# Fitting a minibinder to a crustacean glutathione S-transferase

How can one chain satisfy greasy side chains, charged groups and exposed backbone within a single site? That is the problem crustacean glutathione S-transferase delta/epsilon11 poses for this 76-residue minibinder. All structures and binding effects here are computed, not measured.

Target sequence: MSFSSCSVEFIYMAASPPCRAVWMCIKELGIDVDMRHIDMYKKAEHTQPWFVKLNPQHTVPTINDDGFILWESRAILGYLVNKYGKDDQLYPTEPQKRALVDRMLYFDIGTLYKSMVDYFQPILYMGSSGDPQKANQLKSSLDYLDQYLEIEEYVAGDNLTIADLAILATVTHLEGVEWSYKSYENIFRWVTKLKTELPYYNECNQGGINMFKDWVKLRREQAAATAAEEAAKSVRKNSRT

Starting binder: MITFAQLRALAKDLVEEIGFEAAAEKLNLTEKELDDVLNGKPISYESFFATNIFLRKNGITDDADDEAAFAFYASR

Modelled complex:
């Protein structure tokens, strides 16, 4: 009987794109982890003392590798490959190749993921009508990604890397808000390829997208109902003048 | 999870019913945050989510499963 000596605790929530990226990396590496789902609404576990002591920023994903605590998904990805990878293909040690992977990880957090959050977060949470400048920033981010994929098979070169897993989770999250990326022909080709090549794709990524999509639908229905009620109140008040 | 528009509507009703200071206490908002809500000005996402959790825990809003709302918030 073989017992796993790996005791990495993976603290996650499936609708989170950064969590899905780390989950795909776990499956790609074939490492055995303790999957710890965190309930961020009913139990508000991210605010509880046990989690805040681990991660004062109370963000997901967070890992605990036998007392080594790490958050920031894009750092977690590199850590997992460096420590648990059978080779370095997902995160090459050759300096120029590593720099290209790192560049794409920073592009994801600083440009692509950021522009997606900046545009959609006010709409979904605060009921904003959508800022055209932020929509243009998101379109520009997708244009850059499409250009990188014009000449490369993967986001950082000829082979799958942790940057592909991060960016795949980010880009496919747009499906939940029904923002089509199909007109970006290189992105669409790349996503389609990875959906068929990655045997863990449905479990690690699609499931969480579906959860998010269901919530977005409900959220839009709530917004429409509230707007209709407010419009009805306004019509009644105005009709008395 | 209530929307910002629903929070604003609740805040308007509470202020009319029990007054500004009592409404801020009941909503677990600072007076500055309540004023911002009433004027349609954004409050921090941290405050907005904290208020939503507080309202749910106190039975003011229902227990609908909204964890997918955190896909963007506290997700890095």

The binder's fourth helix rests against target Tyr125 and Met126, while its long C-terminal tail runs through the site to target Glu72. Each round mutates the reference, meaning the best design so far.

## Round 1: Phe48Trp, Phe70Ile, Arg76Ile

Q: How do these mutations change binding?

A: They sharply erode predicted binding, leaving no reliable pose. In the reference, Phe48 contacts target Tyr125 and Met126, Phe70 meets target Met40, Tyr41 and His46, and Arg76 forms a salt bridge with target Glu72. Isoleucine cannot supply that charge, one possible cause.

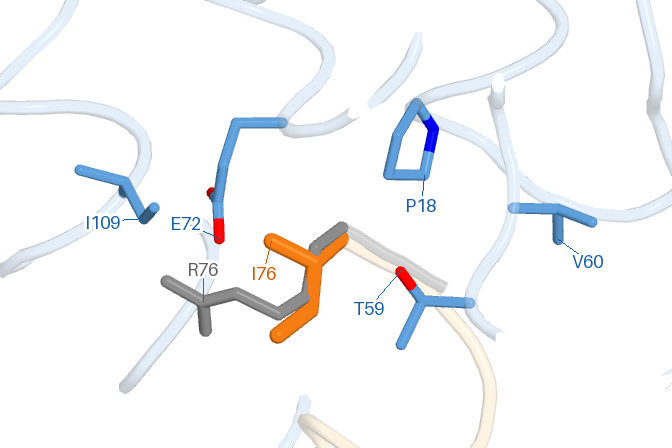
Arg76Ile, with the old side chain gray, the new one orange, and target residues including Val60 and Glu72 blue. Dashes in these pictures mark polar contacts in a single prediction; the description keeps to bonds found in a majority of the models.

## Round 2: Asp63Pro, Ala69Arg, Arg76Asn

Q: Is binding increased, decreased or unchanged?

A: Greatly decreased in the prediction, with the binder's placement uncertain. Asp63 only grazes target Lys42, but Ala69 sits against target Trp215, where arginine may be too bulky. The tail also loses Arg76's charge again.

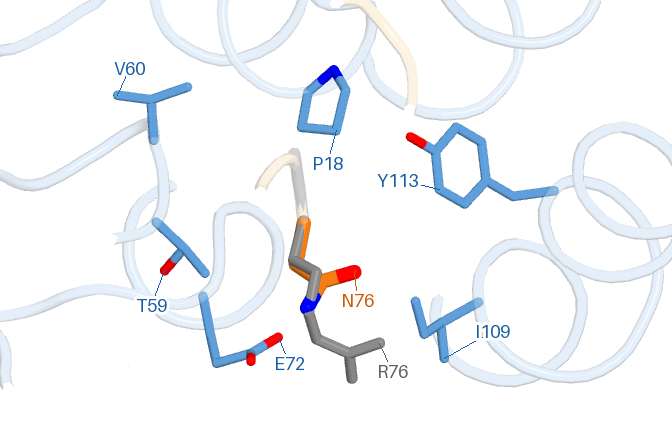
Arg76Asn beside target Val60, Glu72 and Tyr113.

## Round 3: Ser44Ile, Ala69Ile, Phe72Val

Q: Is binding better after these mutations?

A: No, it is predicted to be far worse, without a dependable pose. Ser44 is peripheral, whereas Phe72 occupies a largely hydrophobic target pocket including Met116, Val117, Phe120 and Leu124. Valine may underfill it, while Ile69 may crowd target Trp215.

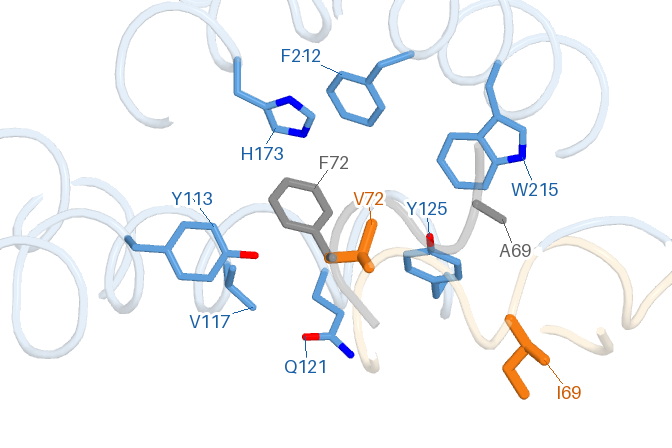
Phe72Val and Ala69Ile among target Val117, Tyr125 and Trp215.

## Round 4: Phe49Ile, Arg56Tyr, Ser75Asn

Q: What does this combination do to binding?

A: It severely weakens modelled binding, and no clear arrangement emerges. On the reference's fourth helix, Phe49 touches target Tyr125 and Arg56 hydrogen-bonds to target Lys42's backbone. In the tail, Ser75 hydrogen-bonds to target Ser16. Disturbing any of these could matter.

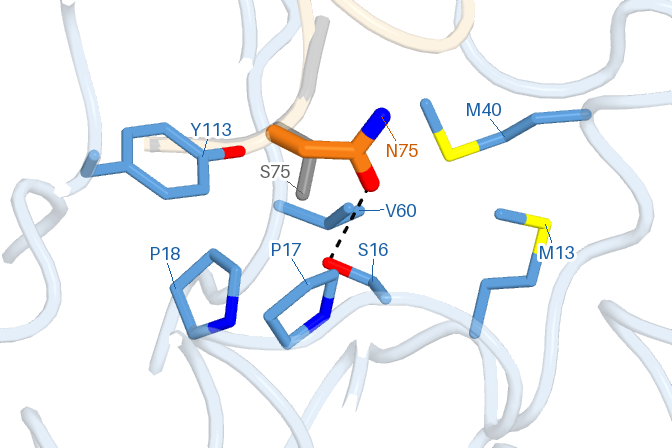
Ser75Asn near target Ser16, Pro18 and Tyr113.

## Round 5: Ala5Pro, Glu67Asp, Ser75Ala

Q: Does binding rise, fall or hold steady?

A: Predicted binding rises, and all three mutations enter the reference. Pro5, in the first helix, meets target Gly127. The shorter Asp67 keeps the hydrogen bond to target His37 and adds others to the backbone of target Met40 and Tyr41. Ala75 trades serine's bond to target Ser16 for nonpolar contact with target Pro18. The individual contributions cannot be separated.

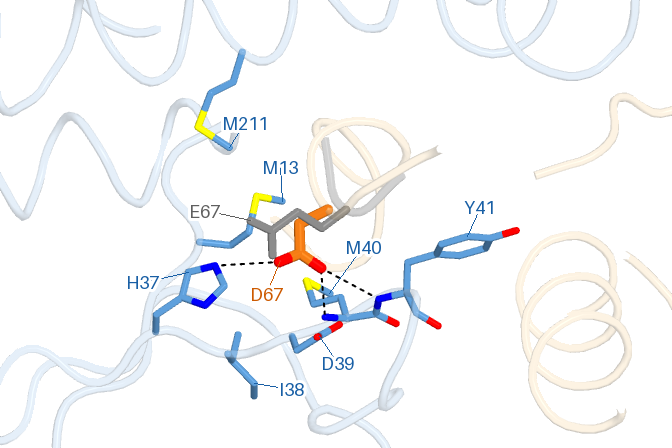
Glu67Asp beside target His37, Asp39, Met40 and Tyr41.

## Round 6: Phe4Leu, Ala69Ile, Tyr73Val

Q: Do these mutations improve binding?

A: No, the prediction is much worse and offers no trustworthy pose. Phe4 normally leans on target Met126, while Tyr73 only brushes the target. Ala69, whose backbone bonds to target Tyr125, is enlarged again, so crowding is plausible but unproven.

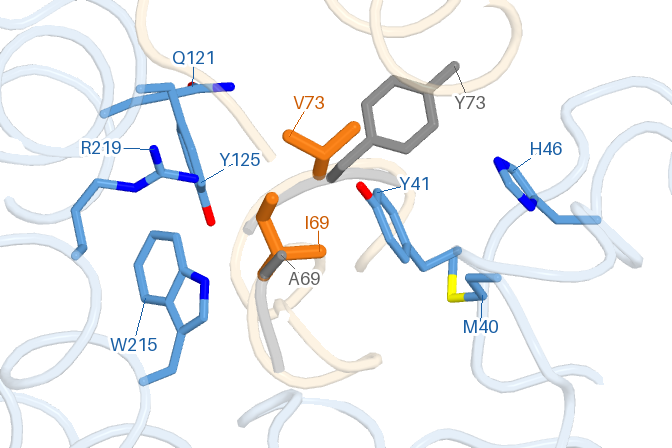
Ala69Ile and Tyr73Val with target Met40, Tyr125 and Trp215.

## Round 7: Lys57Gln

Q: How does Lys57Gln affect binding?

A: It boosts predicted binding and is kept. Lys57, on the fourth helix, has no lasting target contact, and glutamine only skims target Lys42 and Lys43. Removing a positive charge near those lysines may ease repulsion.

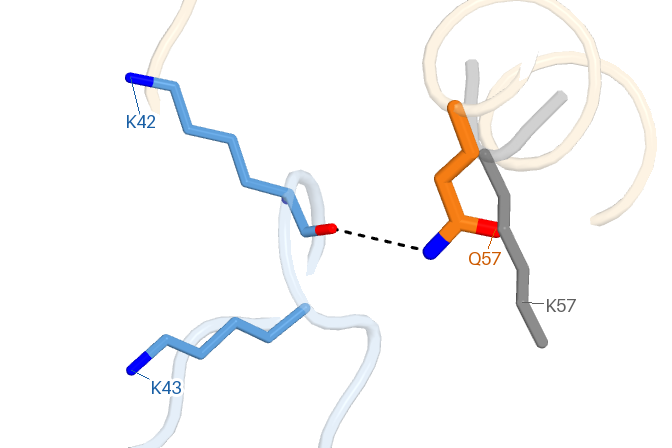
Lys57Gln near target Lys42 and Lys43.

## Round 8: Lys12Glu

Q: Does Lys12Glu leave binding stronger, weaker or unchanged?

A: About unchanged, as computed, so the reference keeps lysine. Neither side chain at this first-helix position steadily touches the target, which probably explains why reversing the charge matters little.

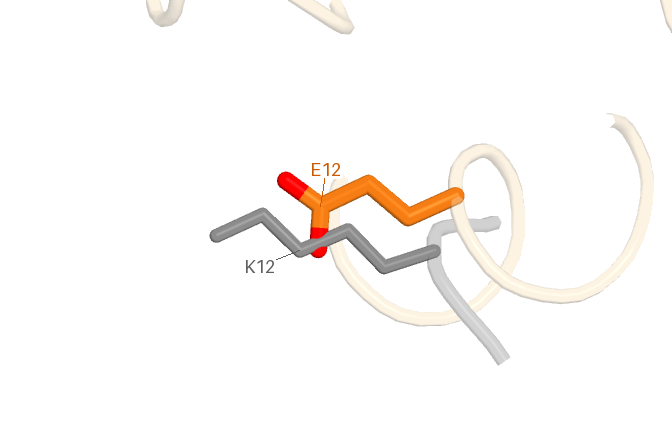
Lys12Glu, with no target residue close enough to draw.

## Round 9: Phe48Leu, Thr61Ile, Ala71Val

Q: Is binding better with this trio?

A: Yes, it is predicted to be better, and all three carry forward. Leu48 preserves contact with target Tyr125 and Met126, and loop residue Ile61 just reaches target Tyr41. Val71 meets target Ala15 and Phe212 as alanine does, perhaps filling the space more fully. No mutation can take sole credit.

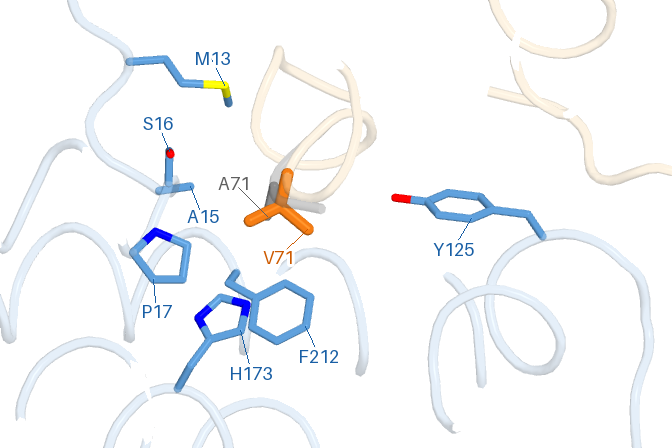
Ala71Val near target Ala15 and Phe212.

## Round 10: Glu46Ser, Phe72Ile, Arg76Tyr

Q: What happens to binding with these substitutions?

A: Predicted binding drops steeply, and the pose is unresolved. Glu46 hardly reaches target His58, so the likelier causes are losing Phe72's ring from the hydrophobic pocket and Arg76's salt bridge to target Glu72.

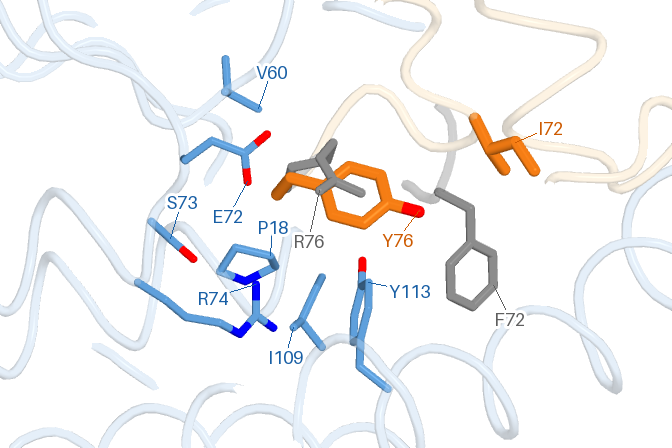
Arg76Tyr and Phe72Ile with target Glu72, Ser73 and Tyr113.

## Round 11: Ala68Asp

Q: Does Ala68Asp increase binding, decrease it or neither?

A: It greatly decreases predicted binding. Tail residue Ala68 nestles against target Met211, which aspartate scarcely touches, and binder Asp67 and Tyr73 lose their packing against target Met40. A carboxylate probably suits this nonpolar spot poorly, especially beside the already acidic Asp67.

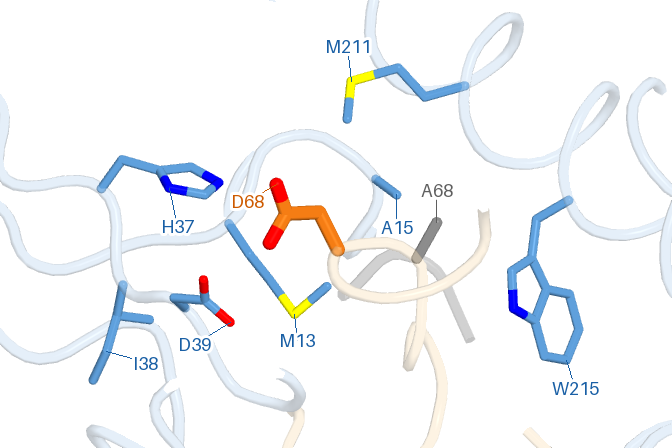
Ala68Asp among target Met13, Ala15 and Met211.

## Round 12: Ser44Ile, Tyr45Thr, Ala75Met

Q: Does binding benefit from these changes?

A: No, it is expected to be far weaker, with no convincing placement. Ser44 makes little contact, but Tyr45 spans target Gln121, Tyr125 and Met126, a surface threonine probably cannot cover. Methionine may also overfill Ala75's niche beside target Pro18.

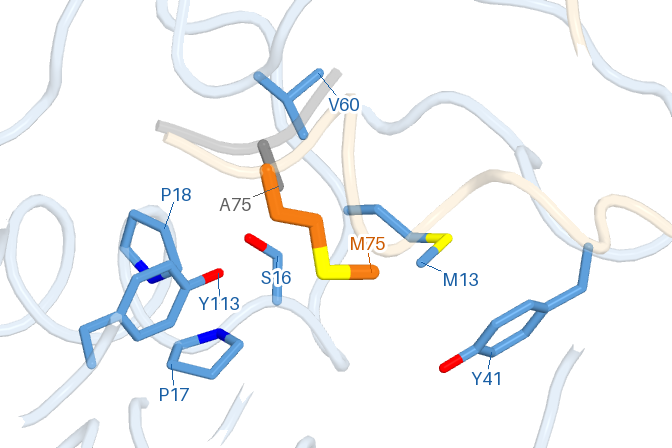
Ala75Met near target Ser16, Pro18 and Tyr113.

## Round 13: Phe49Ser, Asp67Asn, Ala69Gly

Q: How does binding respond to this set?

A: It erodes badly in the model. Ser49 loses contact with target Tyr125. Asn67 bonds to the backbone of target Ile38 and Met40 instead of target His37. Gly69 keeps its backbone bond to target Tyr125 but no longer rests on target Trp215. Lost nonpolar packing may outweigh the new polar contacts.

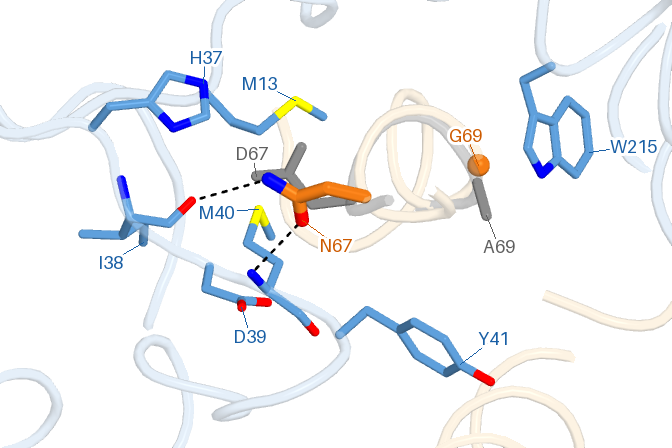
Asp67Asn and Ala69Gly with target His37, Met40 and Trp215.

## Round 14: Tyr45Asn, Ala68Ser, Phe72Glu

Q: Is binding raised, lowered or unaffected?

A: Predicted binding is greatly lowered, and no credible pose remains. All three mutations make packing residues more polar. Burying glutamate in Phe72's pocket looks especially costly, though its effect is not isolated.

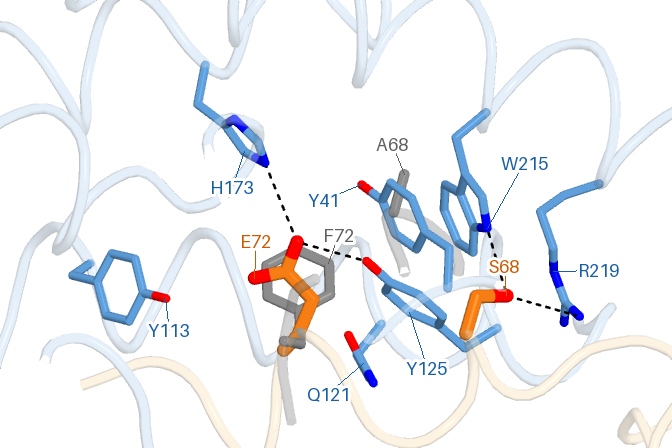
Phe72Glu and Ala68Ser with target Tyr125, His173 and Trp215.

## Round 15: Phe4Lys, Asn52Met, Arg56Tyr

Q: Is binding any better after these mutations?

A: No, it is computed to be far worse, so the reference stands. Lys4 retains contact with target Tyr125 and Met126, Met52 grazes target Tyr41 as asparagine does, and Tyr56 still lies against target Tyr41 and Lys42. Binder Met1 shifts away from both target tyrosines, but the contacts do not clearly explain so large a loss.

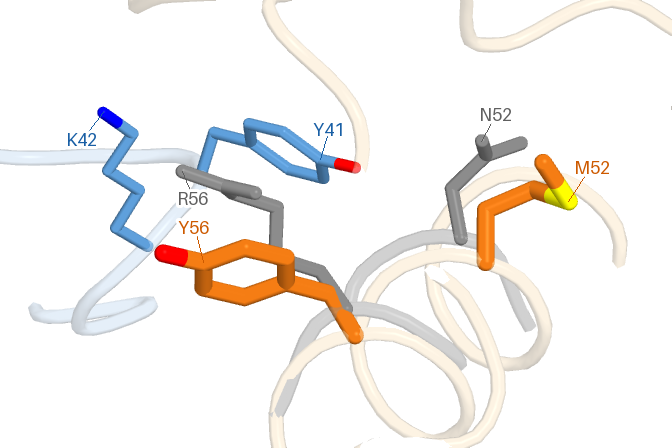
Arg56Tyr and Asn52Met beside target Tyr41 and Lys42.

## The resulting design

The best design comes from round 9 and carries Ala5Pro, Phe48Leu, Lys57Gln, Thr61Ile, Glu67Asp, Ala71Val and Ser75Ala. It is predicted to bind far better than the start, with a confidently modelled interface.

Final binder: MITFPQLRALAKDLVEEIGFEAAAEKLNLTEKELDDVLNGKPISYESLFATNIFLRQNGIIDDADDDAAFVFYAAR

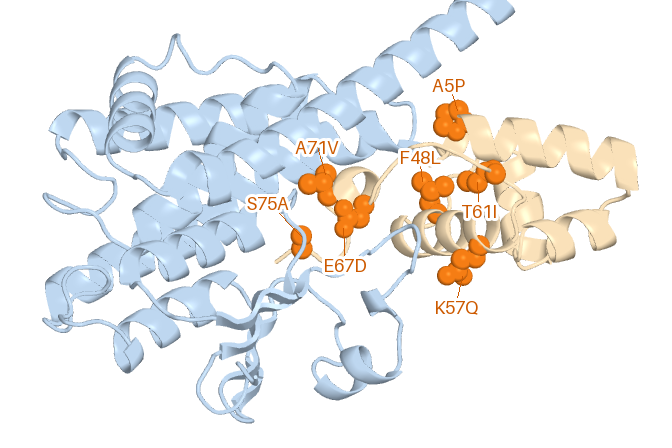
The final complex, with the target pale blue, the binder pale orange and the mutated side chains as orange spheres.

## What this target wants

The predictions favor a binder tail anchored by aromatic Phe72 in the hydrophobic pocket and positive Arg76 beside target Glu72. They also favor a short acid at binder position 67, alanines at 68, 69 and 75, and valine at 71. On the fourth helix, Tyr45, Leu48 and Phe49 supply hydrophobic cover around target Tyr125, and neutral glutamine is preferred to lysine at 57.

The clearest thing to avoid is aspartate at binder position 68. Combined mutations argue more tentatively against bulk at 69 or 75, losing the rings at 45, 49 or 72, and removing the charge at 76.